Our target is an oxidoreductase-like domain-containing protein from Pseudomonadota: MLPSVKPSDPLTAPVRTLVDAEAAVAAIRGRLECAGLSLRPPPAPPTACCGRGCNGCVWEGYYSALGYWREDARRLLAGEG

And here is the antibody Fv we start from: VH: QVQLQESGPGLVKPSETLSLTCTVSGFSISDYYHHWVRQAPGKGLEWLGVIYSDGSTDYNTPFTSRLTISVDTSKNQFSLKLSSVTAADTAVYYCAREEYYGFDHWGQGTLVTVSS VL: EIVLTQSPDFQSVTPKEKVTITCRASQSVHKRLHWYQQKPDQSPKLLIKHASTLESGIPSRFSGSGSGTDFTLTINSLEAEDAATYYCQQDLGSSLTFGQGTKLEIK

Here is the predicted structure of the unmutated complex.
Amino acid sequence: MLPSVKPSDPLTAPVRTLVDAEAAVAAIRGRLECAGLSLRPPPAPPTACCGRGCNGCVWEGYYSALGYWREDARRLLAGEG
Amino acid sequence: QVQLQESGPGLVKPSETLSLTCTVSGFSISDYYHHWVRQAPGKGLEWLGVIYSDGSTDYNTPFTSRLTISVDTSKNQFSLKLSSVTAADTAVYYCAREEYYGFDHWGQGTLVTVSS
Amino acid sequence: EIVLTQSPDFQSVTPKEKVTITCRASQSVHKRLHWYQQKPDQSPKLLIKHASTLESGIPSRFSGSGSGTDFTLTINSLEAEDAATYYCQQDLGSSLTFGQGTKLEIK
Repeated sequence: MLPSVKPSDPLTAPVRTLVDAEAAVAAIRGRLECAGLSLRPPPAPPTACCGRGCNGCVWEGYYSALGYWREDARRLLAGEG
Repeated sequence: QVQLQESGPGLVKPSETLSLTCTVSGFSISDYYHHWVRQAPGKGLEWLGVIYSDGSTDYNTPFTSRLTISVDTSKNQFSLKLSSVTAADTAVYYCAREEYYGFDHWGQGTLVTVSS
Repeated sequence: EIVLTQSPDFQSVTPKEKVTITCRASQSVHKRLHWYQQKPDQSPKLLIKHASTLESGIPSRFSGSGSGTDFTLTINSLEAEDAATYYCQQDLGSSLTFGQGTKLEIK
């Protein structure tokens, strides 16, 4: 029997893994849809950073960009624009 | 190495459709957002539109009835079609990549002249 | 539409001077403000994103500051290769706009 888990706020909860990111995105998009609000799609997770010899991993960039996308969602949902 | 390159006809007649292709290399086209920006001679930069990683698009308001942006992931290309062109559409056209806000890589630009 | 107004339109400057360019937004863009450099006959180049984050490979003499409606690009010790036109750009929401540009020339 799985325990009942209280959902974290998708706008503010730490995002440490891709699973966390996908859950937050899905929840936020649901809230935006229910509110009738439109926001650009979230950043796509990278697929090839380390295979292309990047300086630094693009995963840090992805999580940073997702943070800005979540801030935009928060502003829209709060009516701040 | 990340590269974007515009291609297409440099001369288009009024009322016809301007068609450009941006060929990308050094990254997966489906992982980024792709923009078209133009610059009329001696003028500033004007954003035209974007195609997102999920295939959805946003177009700058004056262009919504004339502009189509599309992607062909099998060819690592995305394209611009601008219908019913006039002399006002004469410009250098750039394709650009967006990595998590901001256009971090641009093509070299291609001049398109609209003239009879 | 969010209008970005840059100041000045044009500035003639001496090497090694500190140069300040401003960008004012018609409404708050929070930190969604980016700076580009465009040298003659070249594509624009991203310098700074999110008001103050310096892009990789950009010299440390470039810096950015501001939030909301008032933003500043600073070149702390101007070099000859910095002669270019500079643009601010906002991407809040679905509509993106650029400032009209600031042209820097070397005396």

Let's look at the site. Numbering is sequential along each chain; binder residues carry VH or VL, and all others belong to the target. A proline-rich target loop presents Arg40, which forms a salt bridge with VH Glu98. On the neighbouring helix, VH Tyr100 lies against Gly61, Tyr62 and Ala65, VH Tyr101 meets Tyr68, and VL Arg32 pairs with Asp72. Every structure and outcome here is computed, not measured.

## Round 1

Seemingly, VH F27W/Y33H has a far higher predicted affinity than our starting design. VH Tyr33 rested on Arg40 and hydrogen-bonded to the backbone of Pro41 and Pro42, whereas the smaller histidine only grazes that loop. VH position 27 makes no lasting contact either way. These contacts don't explain the gain, and we carry both edits forward.

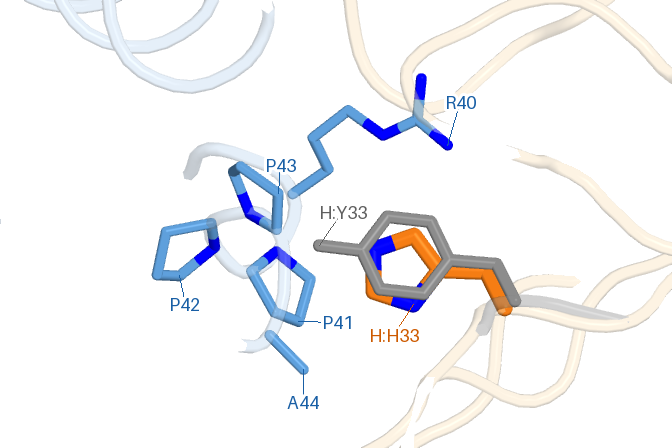
VH Y33H, with the old side chain gray, the new one orange, and target residues Arg40 to Ala44 blue. Each close-up shows one of several predicted models, with close polar atoms joined by dashes; a bond that most other predictions lack is treated as absent in the text.

## Round 2

Carrying VH S53D/Y100W, the binder is predicted to be much weaker than the best design so far. It no longer has a reliable pose. VH Ser53 only brushed Ala44, while VH Tyr100 sat against the helix. Tryptophan may be too bulky there, though we can't rule out the added charge.

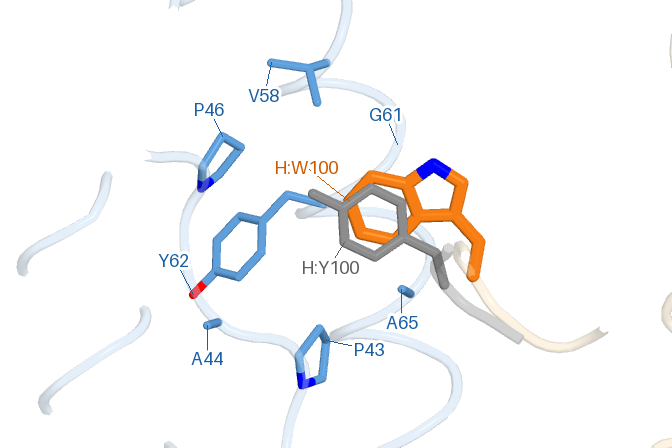
VH Y100W beside Gly61, Tyr62 and Ala65.

## Round 3

We check VH E98W/VL H30E in silico, and it looks like a large downgrade. The binder can't be placed confidently. Tryptophan cannot replace the salt bridge to Arg40, which is my suspect, but we have also removed the histidine that leaned on Arg75.

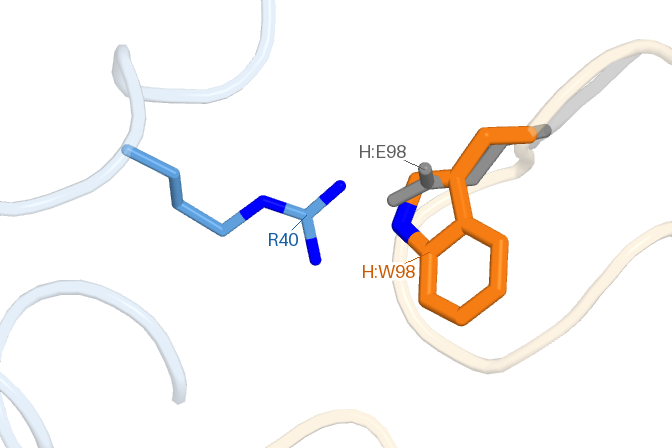
VH E98W near Arg40, with the variant laid onto the earlier pose.

## Round 4

Next, VH S56M, whose modelled affinity seems lower than that of the best design so far. Serine skimmed Pro41, and methionine finds no steady partner. VH Asp31 also stops packing against Thr47, but these small changes offer no clear cause.

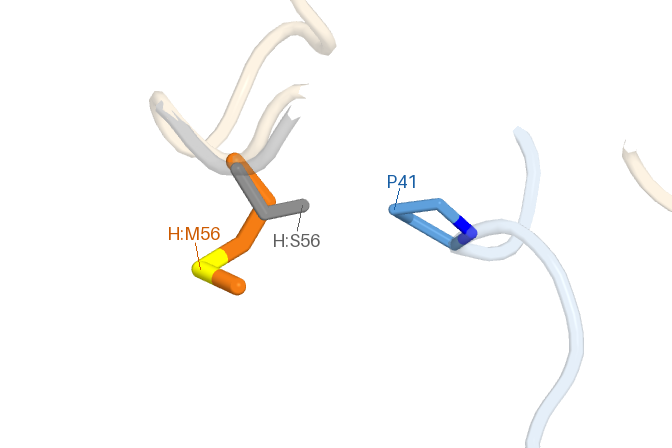
VH S56M near Pro41.

## Round 5

With VH D31S, the binder is expected to be about as strong as the best design so far. Aspartate touched and hydrogen-bonded to Thr47; serine hardly reaches it. That contact appears dispensable, but with nothing gained, aspartate stays.

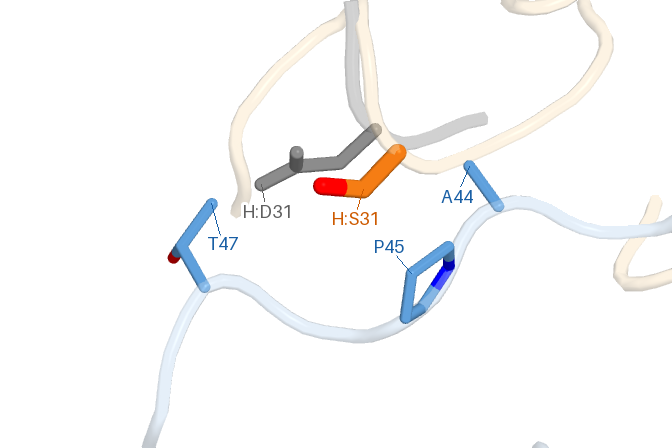
VH D31S beside Ala44, Pro45 and Thr47.

## Round 6

Checked in silico, VH Y100A/VL R32Q looks like a steep downgrade. No dependable pose emerges. Alanine removes the ring that covered Gly61, Tyr62 and Ala65, and glutamine removes the charge that paired with Asp72. Either loss could be responsible.

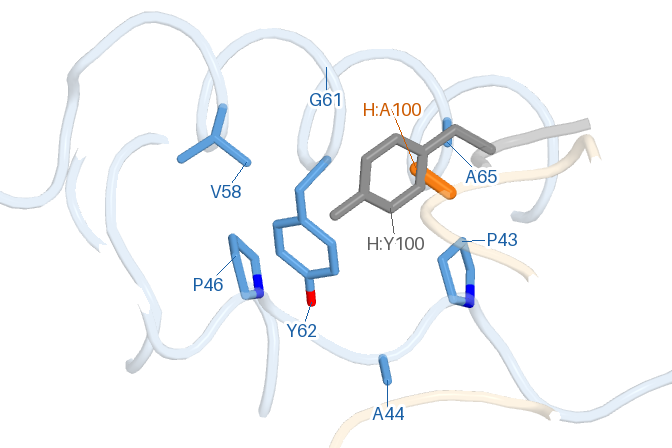
VH Y100A facing Gly61, Tyr62 and Ala65.

## Round 7

The VH Y101S/VL D91P variant seemingly falls below the best design so far in predicted affinity. Tyrosine spanned Arg40, Ala65 and Tyr68, but serine reaches only Tyr68. Proline loses aspartate's faint touch on Arg40, and the pose shifts. VH Tyr100 picks up contacts with the target loop, apparently too little to compensate.

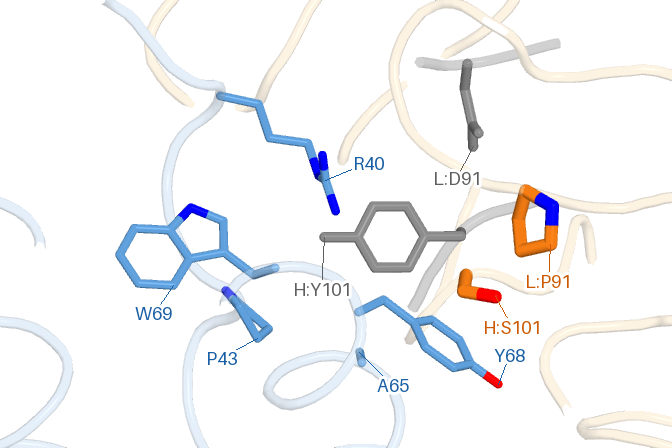
VH Y101S/VL D91P around Arg40, Ala65 and Tyr68.

## Round 8

Carrying VH S30F/D54I, the binder is predicted to be weaker than the best design so far. Isoleucine still rests on Pro41, but cannot keep the salt bridge VH Asp54 made with Arg29. Phenylalanine finds no partner where serine grazed Ala44. Perhaps we have added greasy surface without burying it.

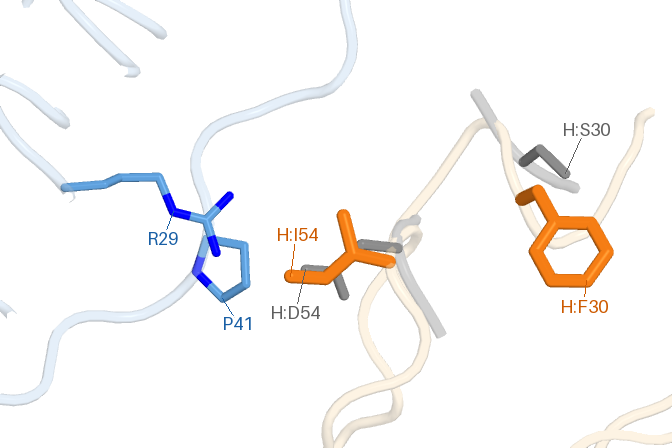
VH S30F/D54I with Arg29 and Pro41.

## Round 9

In silico, VL D91H/L92N looks like a major downgrade. The original residues only brushed Arg40 and Asp72, respectively, yet the variant has no trustworthy pose. Such light contacts explain little, though an acid near Arg40 may help balance its charge.

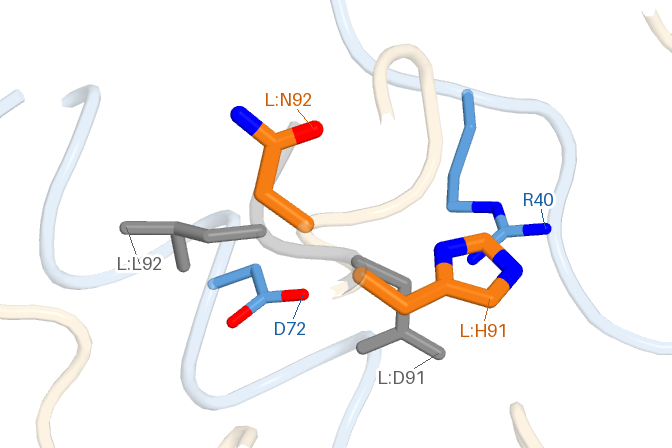
VL D91H/L92N near Arg40 and Asp72, with the variant laid onto the earlier pose.

## Round 10

For VH Y101S/VL R32L, computed affinity seems far below that of the best design so far. We lose both the ring between Arg40 and Tyr68 and the charge facing Asp72, and the pose becomes uncertain. The same serine kept a pose in round 7, which hints that VL Arg32 matters, although the accompanying edits differ.

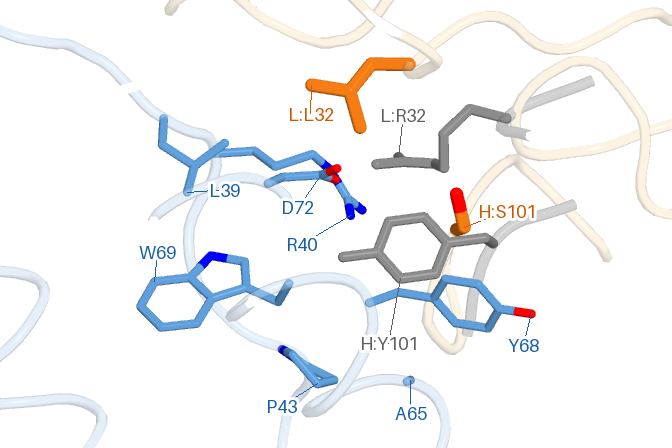
VH Y101S/VL R32L beside Arg40, Tyr68 and Asp72.

## Round 11

Carrying VH H34W, the binder is expected to be stronger than the best design so far. Neither side chain steadily touches the target, but the pose shifts. VH His33 gains a hydrogen bond to Arg40, VH Tyr100 bonds to the Ala44 backbone, and VL Arg32 settles against Tyr68, while the links to Thr47 and Arg29 go. Tryptophan probably acts indirectly, by repositioning the binding loops. We keep it.

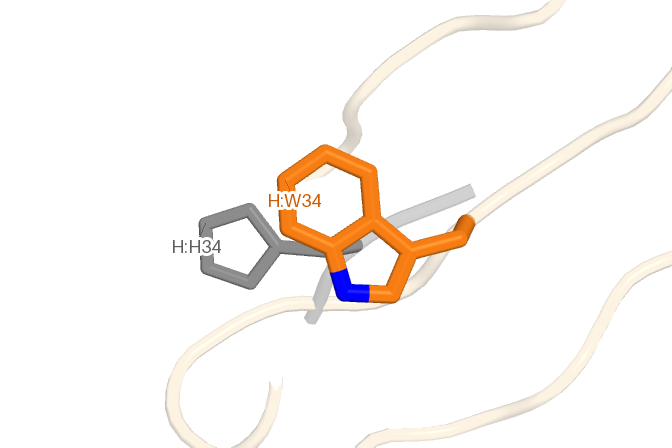
VH H34W, with no target residue close enough to draw.

## Round 12

We check VH Y101F/VL H50I in silico, and it looks like a large step down from that new best. Both replacements still contact Tyr68. But phenylalanine lacks the hydroxyl for tyrosine's hydrogen bond to the Trp69 backbone, and in the shifted pose both it and VH His33 let go of Arg40. That hydroxyl may position the ring, though the VL edit could share the blame.

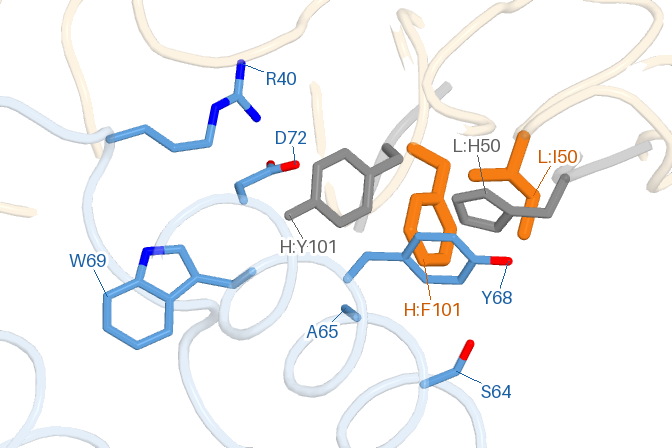
VH Y101F/VL H50I around Arg40, Tyr68 and Trp69.

## Round 13

Seemingly, VH D54W has a much lower predicted affinity than the best design so far. Tryptophan meets Pro41, as aspartate did, but the binder moves, and VH Tyr101 loses Arg40 while VL Arg32 loses Tyr68. Taken with round 8, this suggests the position prefers something small and polar.

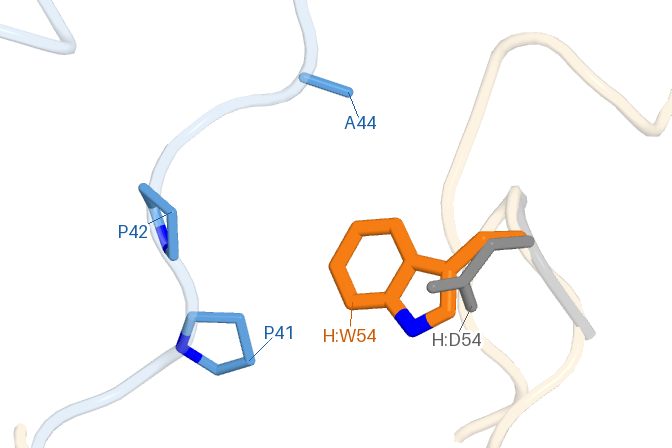
VH D54W near Pro41, Pro42 and Ala44, with the old binder laid onto the new pose.

## Round 14

With VH Y101K/VL R32M, the binder is modelled as far weaker than the best design so far. Lysine merely skims Gly61, giving up tyrosine's packing and hydrogen bond. Methionine touches Asp72 but has no charge to pair with it. The pose rearranges, and new contacts, including VL Asp91 with Arg40, apparently can't cover the losses.

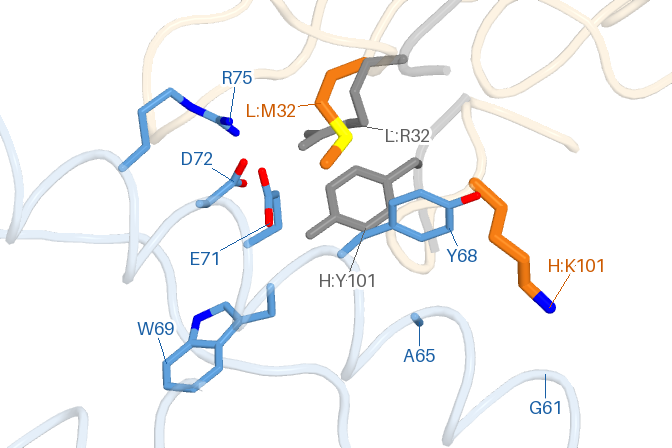
VH Y101K/VL R32M beside Gly61, Tyr68 and Asp72.

## Round 15

Checked in silico, VH Y52F/E98D looks like a sharp downgrade. Notice that the local contacts survive: the ring still lies on Arg40 and Pro41, and the acid still pairs with Arg40. Yet the pose shifts, breaking the hydrogen bonds from VH His33 to Arg40 and VH Tyr100 to Ala44. The shorter acid may pull the binder out of register, or the missing hydroxyl may matter.

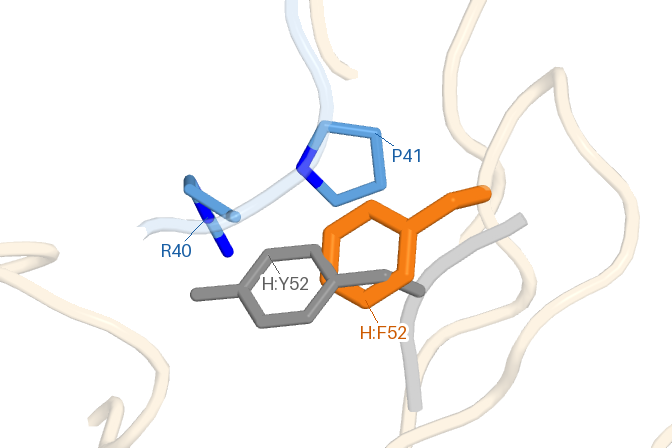
VH Y52F against Arg40 and Pro41.

## Round 16

The predicted affinity of VH D58H/VL G93L seems higher than that of the best design so far. Glycine had no stable contact; leucine packs against Asp72 and Leu76, and its backbone hydrogen-bonds to Asp72. VH position 58 has no steady contact before or after, so leucine is the likelier contributor, though it isn't tested alone. Both edits stay.

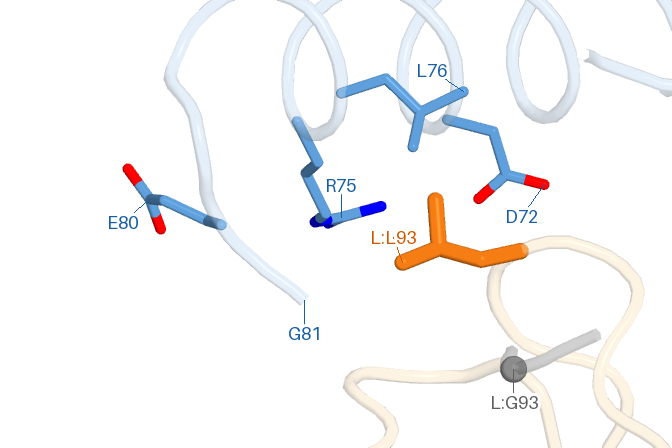
VL G93L beside Asp72, Arg75 and Leu76.

## What this target wants

Our best design overall combines VH F27W/Y33H/H34W/D58H with VL G93L, and is predicted to bind far better than the start: VH: QVQLQESGPGLVKPSETLSLTCTVSGWSISDYHWHWVRQAPGKGLEWLGVIYSDGSTHYNTPFTSRLTISVDTSKNQFSLKLSSVTAADTAVYYCAREEYYGFDHWGQGTLVTVSS VL: EIVLTQSPDFQSVTPKEKVTITCRASQSVHKRLHWYQQKPDQSPKLLIKHASTLESGIPSRFSGSGSGTDFTLTINSLEAEDAATYYCQQDLLSSLTFGQGTKLEIK

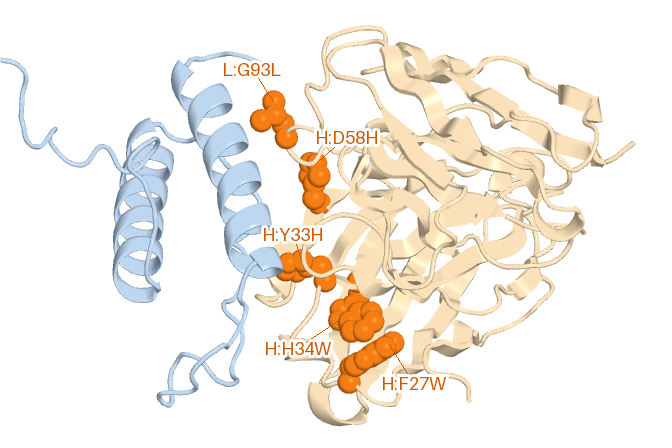
The final complex, with the target pale blue, the binder pale orange, and side chains changed from the start as orange spheres.

So what do the predictions favor? Around Arg40, they favor glutamate at VH 98 for the salt bridge, histidine at VH 33 for a hydrogen bond, and tyrosine at VH 52 for packing. Between loop and helix, they favor tyrosines at VH 100 and 101, whose rings cover surface while the residues hydrogen-bond to target backbone. Near Asp72, they favor a positive arginine at VL 32 and a hydrophobic leucine at VL 93. Behind the interface, tryptophan at VH 34 appears to help set the pose.

The predictions discourage large hydrophobic residues at VH 54, stripping away the charged partners of Arg40 and Asp72, and replacing the central tyrosines. Much of that evidence comes from paired edits, so hold each individual assignment loosely, and remember that an edit can keep its own contacts while disturbing those elsewhere.